The target was glucokinase from Burkholderiales, possibly just one domain of it: MSLPPFESPRLLADIGGTYARFTLEMAPGEFLHTRSLKCAEHADFHAAVTAYLSGLTTLALPPIKNAAVAIANPVSGDSVRMTNYHWQFSIEAMRERLGFDHLLVVNDFT

The starting binder was an antibody Fv, with its heavy chain (HC) and light chain (LC) each numbered sequentially: VH: QVQLQETGGGLVQPGGSMKISCVTSGFTLSDHSMSWVRQSPGKGLEWVAEILKGVERITTYYAPSVKGRFTVSRDDSQNMVYLQMNNLRAEDTGIYYCAQINSFTNSMSYWGQGTTVTVSS VL: DIVLTQTPLTLPVSPGQRATISCRASQSIEDLFIDLFNWYQQKPGQPPKLLVHAASELASGVPARFSGSGSGTDFTLTIHPVEPEDFATYYCQQSLDGTSTFGGGTKLEIK

This is the structural model for those sequences.
Amino acid sequence: MSLPPFESPRLLADIGGTYARFTLEMAPGEFLHTRSLKCAEHADFHAAVTAYLSGLTTLALPPIKNAAVAIANPVSGDSVRMTNYHWQFSIEAMRERLGFDHLLVVNDFT
Amino acid sequence: QVQLQETGGGLVQPGGSMKISCVTSGFTLSDHSMSWVRQSPGKGLEWVAEILKGVERITTYYAPSVKGRFTVSRDDSQNMVYLQMNNLRAEDTGIYYCAQINSFTNSMSYWGQGTTVTVSS
Amino acid sequence: DIVLTQTPLTLPVSPGQRATISCRASQSIEDLFIDLFNWYQQKPGQPPKLLVHAASELASGVPARFSGSGSGTDFTLTIHPVEPEDFATYYCQQSLDGTSTFGGGTKLEIK
């Protein structure tokens, strides 16, 4: 499964042991607005994404509709579970909560 | 307007204990991680401890030089951050600042004026 | 533990000139397209003031004569032109892995 053809900035996330790392792909291969948020400061993935996007509101960015998230754990169906912070969610439910058209979750295995 | 005021510094003998406080106002303390940084005469700044925001879990970090001797804590309902310092040594002498962490930039955006801790016979 | 080494310890400069302050990390500070690296200014009798975060992003209200650059292990703060109010001590800081260290400081002095 892949994101649709590029039409707006894409949210990219890499969730590690200490940091949830976010960046925007503004055009194919062009990354801006990278931030590292501490996982321990956020109750769940939704809170972390919301904190990142809220911190960017002064930039007057186009709507973010599509996201890809790399995690350290295997992805099994629609369920995501991250062991270090007890973050877990349904991919479809999270997509709807965030208001995205597409949410891709992949294993961060290199 | 964000304000941070450190209190409780003073003279203490080696091996002694002291608790210093940071009184906060102008922001919701529970929304912010907080840090203690010290500065000794003739030396630079040294990060001491950090206490993260969070409702259900208390996450803290310590510099190796103070781990096991210092304890950072917070009381968000009282707008207070504390640093309990035990088994104090001469090298712990300095000005102790509390700082508000901006979690979006990973930086210390607001600092108090500091309180002086002197560890001497 | 990541060691930050600032050079020079003392930097004499005349107003109007360029000042360049270096900070070297014992290992890379980069964390996925970002350097978790900051610069602070401190004047006597005052707490530190944030100048730069993410190696090159100026904090709100910081004059454009300040600029940060570098990545990985080598970082630079540049002041051009130096103004009389810029004579102060400057500290670098890293915040990789949830802990932090500061450089030893560089005192910018009038020449």
């Amino acid at each position: 499964m892949s994101l649709p053809p590029f039409e707006s900035p894409r949210l990219l996330a890499d969730i590690g042991g200490t940091y949830a790392r976010f960046t925007l792909e503004m055009a194919p291969g062009e990354f801006l607005h990278t931030r590292s948020l501490k996982c321990a400061e956020h109750a769940d993935f939704h809170a972390a994404v919301t904190a990142y996007l809220s911190g960017l509101t002064t930039l007057a960015l186009p709507p973010i509709k599509n996201a890809a998230v790399a995690i350290a754990n295997p992805v099994s169906g629609d369920s995501v579970r991250m062991t270090n912070y007890h973050w877990q969610f349904s991919i479809e439910a999270m997509r709807e909560r965030l208001g995205f058209d597409h949410l891709l979750v992949v294993n961060d295995f290199t | 307007q964000v304000q941070l005021q450190e209190t409780g510094g003073g003279l203490v003998q080696p091996g002694g204990s002291m608790k210093i406080s940071c009184v906060t106002s102008g922001f919701t303390l529970s929304d912010h991680s907080m840090s203690w940084v010290r500065q000794s005469p003739g030396k630079g700044l040294e990060w001491v401890a950090e206490i993260l925001k969070g409702v259900e879990r208390i996450t803290t970090y310590y510099a190796p030089s103070v781990k096991g001797r210092f304890t950072v804590s917070r009381d968000d309902s009282q707008n207070m951050v504390y640093l309990q310092m035990n088994n104090l040594r001469a090298e712990d002498t300095g000005i102790y600042y509390c700082a508000q962490i901006n979690s979006f930039t990973n930086s210390m955006s607001y600092w108090g004026q500091g309180t002086t801790v002197t560890v001497s016979s | 533990d990541i060691v930050l080494t600032q050079t020079p310890l003392t930097l004499p400069v005349s107003p109007g000139q360029r000042a360049t302050i270096s900070c070297r990390a014992s290992q890379s500070i980069e964390d996925l397209f970002i350097d978790l690296f900051n610069w602070y200014q401190q004047k006597p009798g005052q707490p530190p003031k944030l100048l730069v975060h993410a190696a090159s992003e100026l904090a709100s209200g910081v004059p454009a004569r300040f600029s940060g650059s570098g990545s990985g292990t080598d970082f630079t703060l540049t002041i051009h032109p130096v103004e009389p109010e810029d004579f102060a001590t400057y500290y670098c800081q890293q915040s990789l892995d949830g802990t932090s260290t500061f450089g030893g400081g560089t005192k910018l002095e009038i020449k």

All structures and changes in binding described here were predicted by computation, and none was measured.

The first mutant carried HC Leu52Ala, in CDR-H2, where the leucine had packed against Lys38 and Glu41 of the target. This form of the binder was predicted to grip far less tightly than the baseline, which was the starting design. No reliable pose emerged. Alanine was probably too short to cover the hydrocarbon stems of those two charged residues, and the leucine stayed.

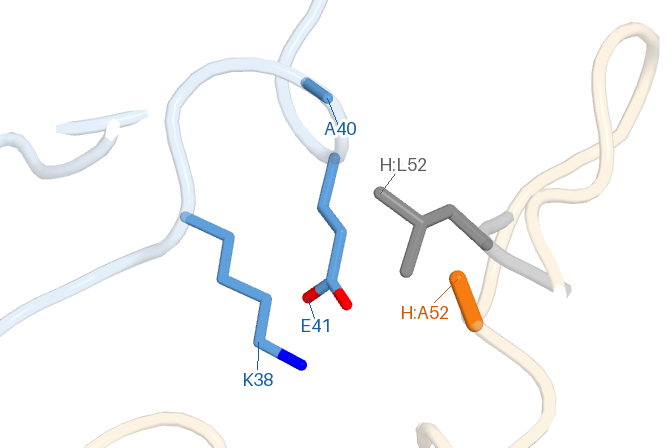
HC Leu52Ala near target Lys38, Ala40 and Glu41, with the old side chain in gray, the new one in orange and target residues in blue. Here and below, any dashes link polar atoms that lie close in one sampled model; the discussion ignores those that don't recur across predictions.

Next came HC Phe104Tyr in CDR-H3 and LC Leu96Val in CDR-L3. The phenylalanine had rested on target Arg35, Tyr52, Gly55 and Leu56, while the leucine only grazed target Tyr19. With both in place, the target was predicted to be engaged about as well as by the baseline. The tyrosine lost Leu56 but hydrogen-bonded to the backbone of Tyr52, plausibly an even trade, and the valine still grazed Tyr19. Neither was kept.

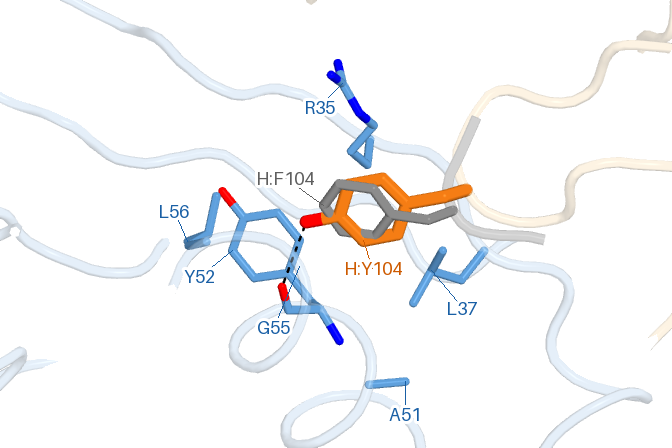
HC Phe104Tyr among target Arg35, Tyr52, Gly55 and Leu56.

HC Leu52Val, at the contact with target Lys38 and Glu41, was paired with LC Leu36Tyr, at a CDR-L1 position that packed on target Tyr19. The complex was predicted to be far weaker than the baseline, and its pose was uncertain. Valine, like alanine, may have lacked leucine's reach, although the bulkier tyrosine could also have contributed. Both were dropped.

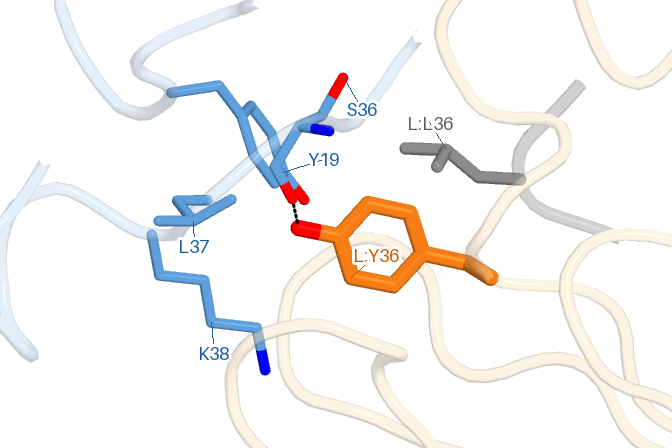
LC Leu36Tyr beside target Tyr19, Ser36, Leu37 and Lys38.

Another mutant combined HC Glu56Tyr, at a CDR-H2 position with no stable target contact, and LC Leu96Glu, at the fringe of target Tyr19. Predicted binding went up, and this became the baseline. The tyrosine packed on target Ala43, whereas the glutamate remained peripheral. CDR-L1 also rearranged: LC Phe33 met target Arg21 and LC Asp35 met target Thr34 and Arg35, while LC Asp31 lost its salt bridge to Arg21. The added packing may have helped, but neither replacement was tested alone.

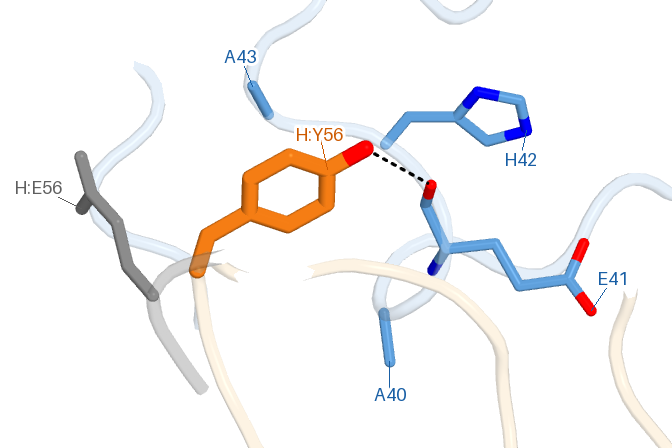
HC Glu56Tyr near target Ala40, Glu41, His42 and Ala43.

HC Arg57Tyr was then made with HC Phe104Met. The CDR-H2 arginine had packed on target Ala40 and hydrogen-bonded to its backbone, and the phenylalanine had covered the patch between target Arg35 and Leu56. This form was predicted to grip less tightly and was discarded. The tyrosine merely brushed target Tyr85, the methionine packed on target Leu37 instead, and HC Ser103 lost its hydrogen bond to target Glu41. Losing either the arginine's bond or the broad aromatic face could have been responsible.

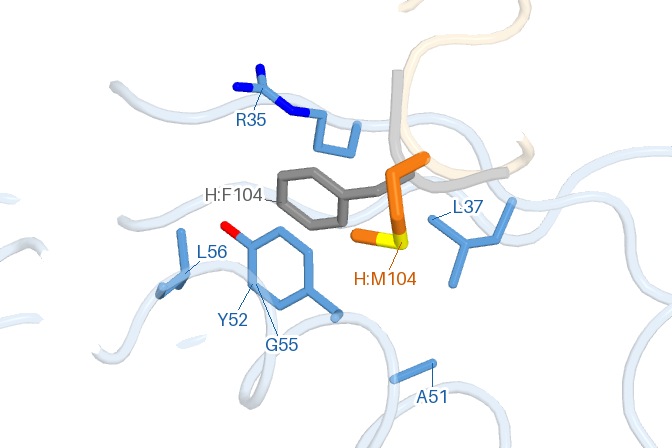
HC Phe104Met with target Arg35, Leu37, Tyr52 and Leu56.

LC Ile29Arg and LC Ile34Gly changed two CDR-L1 residues that had no persistent target contact in the baseline. With them in place, the target was predicted to be engaged better, and both were carried forward. The arginine packed on target Arg21 despite their like charges, and the glycine lay at its edge. LC Asp31 regained its salt bridge to Arg21 and LC Phe33 reached target Leu12 and Ala13, though LC Asp35 lost contacts. Glycine's flexibility may have let the loop resettle, but the two effects could not be separated.

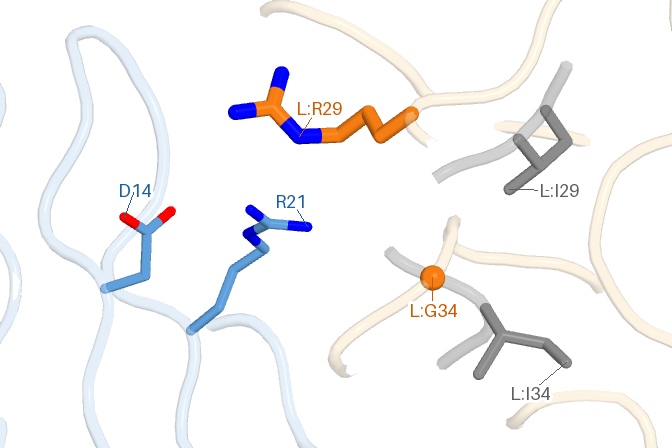
LC Ile29Arg and LC Ile34Gly near target Asp14 and Arg21, with the old binder laid onto the new pose.

LC Leu32Met altered a CDR-L1 residue in slight contact with target Leu12, Thr23 and Phe31. The modelled complex was about as tight as the baseline. Methionine packed on target Phe31 and Phe109, but LC Phe33 left target Thr34, perhaps cancelling the gain. The leucine was retained.

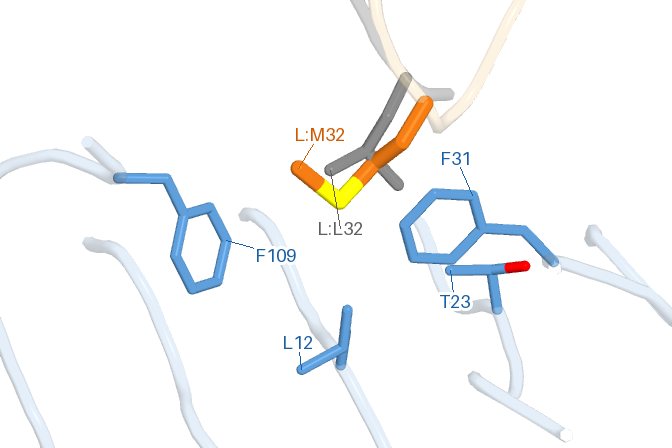
LC Leu32Met among target Leu12, Thr23, Phe31 and Phe109.

In CDR-L3, LC Asp97Phe replaced a residue that lightly touched target Thr18 and Tyr19. Computed binding went down, so the aspartate stayed. The ring found no substantial packing, and neighboring LC Gly98 lost its backbone hydrogen bond to Tyr19. The bulky side chain probably disturbed the turn that presented this bond.

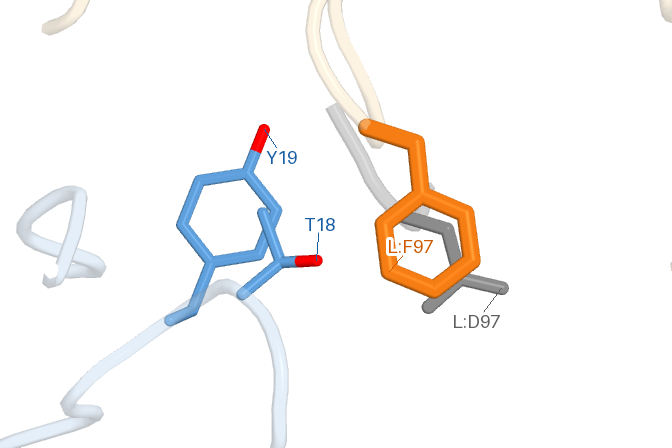
LC Asp97Phe beside target Thr18 and Tyr19.

LC Ala54Gly removed a methyl group from a CDR-L2 residue with no lasting target contact. This form was predicted to grip about as tightly as the baseline. Glycine made no steady contact either, as suited a position outside the interface, and it was not adopted.

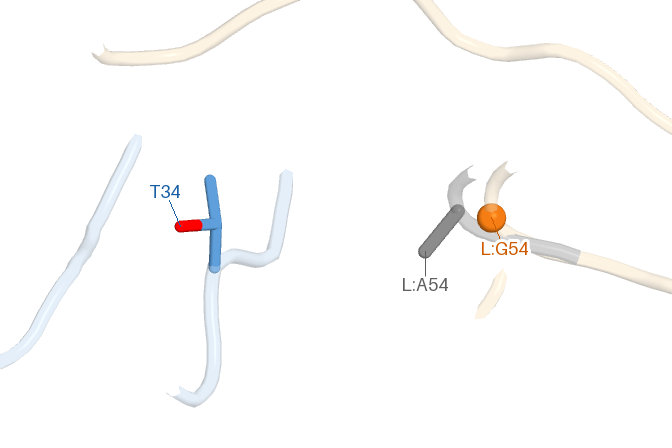
LC Ala54Gly with target Thr34.

HC Thr105Asn changed a CDR-H3 residue that only skimmed target Arg35. With asparagine there, predicted engagement was far worse than the baseline's, and the mutant was set aside. The new residue made no stable contact. HC Ser103 lost its bond to target Glu41, and HC Phe104 slid from target Tyr52 and Leu56 toward Leu37. The branched threonine had apparently helped shape the loop that positioned these neighbors.

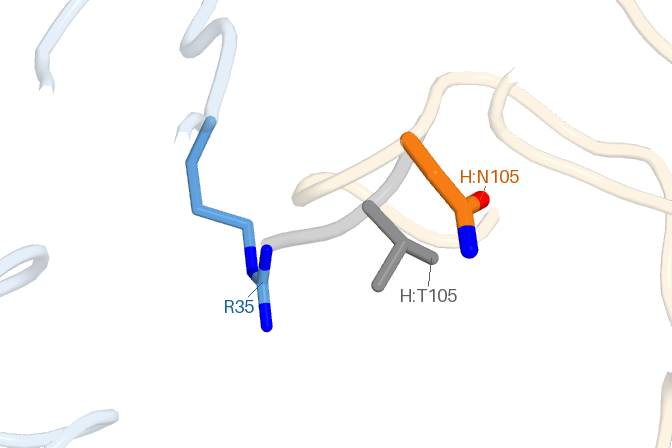
HC Thr105Asn near target Arg35.

HC Leu52Gln and LC Leu36Met replaced the leucines lying, respectively, on target Lys38 and Glu41 and on target Tyr19 and Ser36. The complex was predicted to be far weaker, and both leucines stayed. Methionine preserved its position's contacts, but glutamine held only Lys38. HC Val55 moved onto target Glu41, His42 and Ala43, while HC Thr59 left target Ala40. Together with the alanine and valine results, this suggested that HC position 52 needed both leucine's reach and its nonpolar shape.

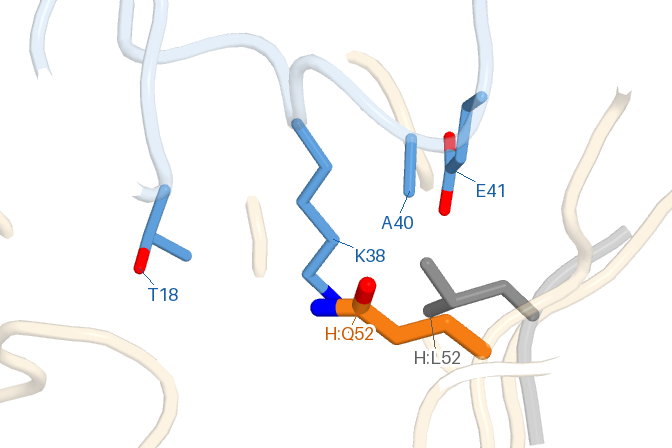
HC Leu52Gln near target Thr18, Lys38, Ala40 and Glu41.

LC Phe33Ile was combined with LC Leu36Phe. The original phenylalanine had packed widely, including on target Leu12, Arg21, Phe22, Thr34 and Phe109, and the leucine lay on target Tyr19 and Ser36. Predicted binding fell steeply, and the pair was rejected. Isoleucine made no steady contact, while the new phenylalanine extended to target Lys38. The pose shifted, and Lys38 lost both its salt bridge with HC Glu50 and its packing with HC Leu52. Either the missing ring or crowding by the added one could have caused this.

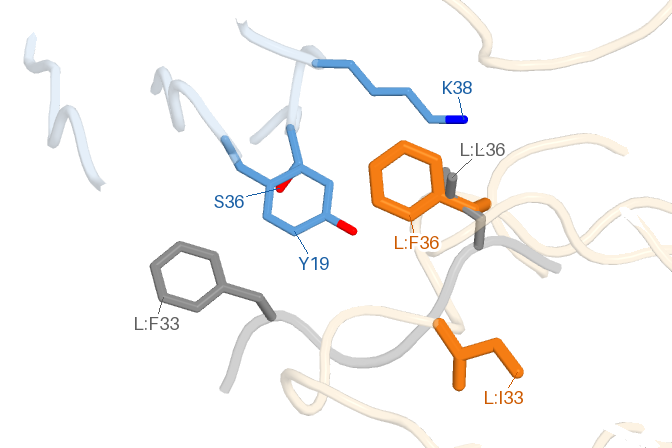
LC Phe33Ile and LC Leu36Phe, shown with target Tyr19, Ser36 and Lys38 and the old binder laid onto the new pose.

HC Thr59Leu enlarged a CDR-H2 residue that packed on target Ala40. This form was expected to grip less tightly and was not kept. Leucine hardly touched Ala40, and the binder shifted, taking LC Phe33 off target Leu12 and Ala13. The compact threonine probably fitted this spot better.

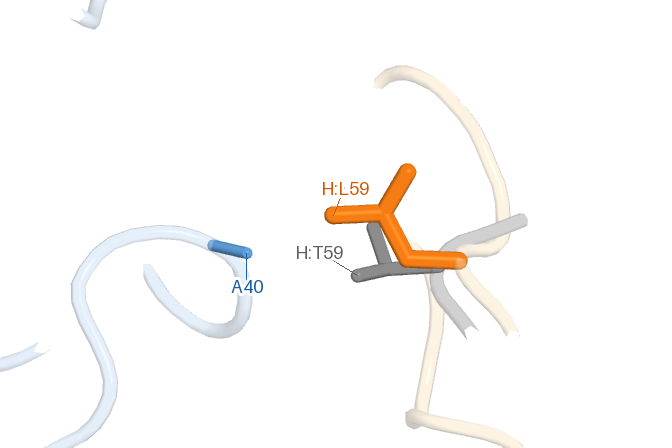
HC Thr59Leu beside target Ala40.

LC His53Asp changed a framework residue at the edge of target Arg35, and the accompanying LC Glu57Trp changed that arginine's salt-bridge partner in CDR-L2. With these in place, the target was predicted to be engaged worse, leaving the baseline unchanged. The aspartate made no stable contact, the tryptophan only grazed Arg35, and LC Leu36 came off target Tyr19. The lost ion pair was a plausible cause, though it was not isolated.

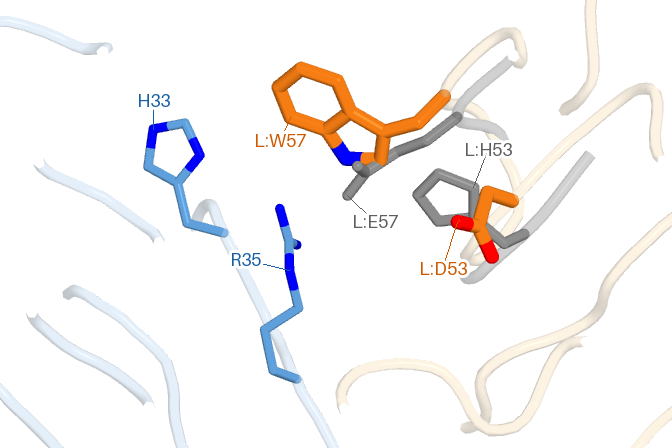
LC Glu57Trp and LC His53Asp near target His33 and Arg35.

LC Ser95Glu replaced a CDR-L3 serine that had only slight contact with target Tyr19 in the baseline. The complex was predicted to be tighter, and this mutant became the baseline. Glutamate packed on Tyr19, hydrogen-bonded to it and formed a salt bridge with target Lys38. LC Asp35 also took over the salt bridge to target Arg21 from LC Asp31. The longer, acidic side chain seemed to reach partners that serine could not hold.

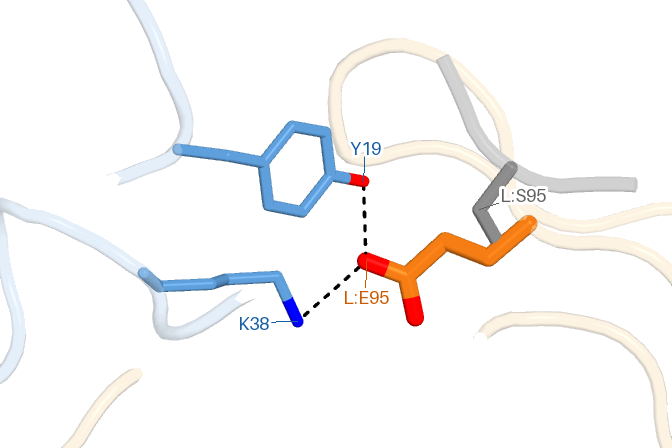
LC Ser95Glu with target Tyr19 and Lys38.

LC Glu95Ile then replaced that link to target Tyr19 and Lys38 with a nonpolar side chain. Predicted binding went down, so the glutamate stayed. Isoleucine scarcely touched Tyr19 and could not form the salt bridge. HC Asn106 also lost its hydrogen bond to Lys38, and LC Asp35 its bridge to target Arg21. This supported the inference that the carboxylate mattered more than added bulk.

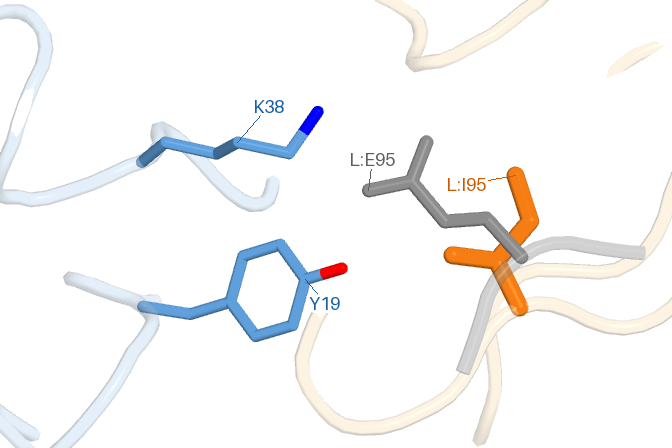
LC Glu95Ile with target Tyr19 and Lys38.

The best design carried HC Glu56Tyr with LC Ile29Arg, Ile34Gly, Ser95Glu and Leu96Glu. It had a confidently modelled interface and was predicted to bind far better than the start: VH: QVQLQETGGGLVQPGGSMKISCVTSGFTLSDHSMSWVRQSPGKGLEWVAEILKGVYRITTYYAPSVKGRFTVSRDDSQNMVYLQMNNLRAEDTGIYYCAQINSFTNSMSYWGQGTTVTVSS VL: DIVLTQTPLTLPVSPGQRATISCRASQSREDLFGDLFNWYQQKPGQPPKLLVHAASELASGVPARFSGSGSGTDFTLTIHPVEPEDFATYYCQQEEDGTSTFGGGTKLEIK

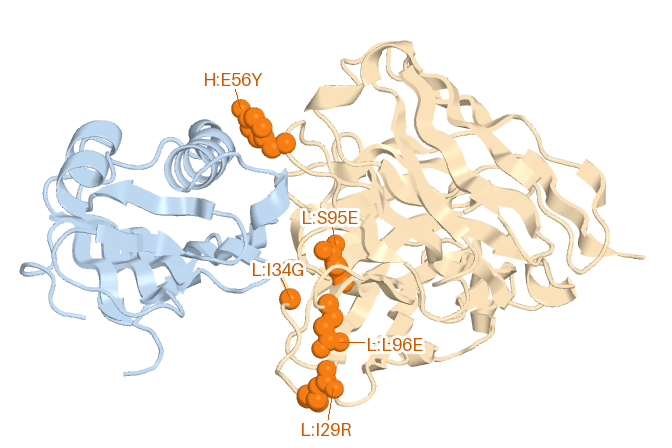
The final complex, with the target in pale blue, the binder in pale orange and side chains that differ from the start as orange spheres.

Overall, the predictions favored acidic partners for the target's basic residues: HC Glu50 and LC Glu95 for Lys38, LC Glu57 for Arg35 and LC Asp35 for Arg21. They favored leucine at HC position 52 over target Lys38 and Glu41, and an aromatic ring at HC position 104 against target Tyr52 and its neighbors. LC Phe33 on target Arg21 and LC Leu36 on target Tyr19 also appeared worth keeping, although they were changed only in pairs. Small polar residues supplied hydrogen bonds, with HC Ser33 and Ser103 meeting target Glu41, and HC Asn106 meeting target Ser36 and Lys38.

The predictions argued against shorter or polar residues at HC position 52, extra bulk at HC position 59 or LC position 97, and removing the acids that faced target Lys38 and Arg35. They also favored keeping HC Thr105, which made little contact itself but seemed to hold its neighbors against the target.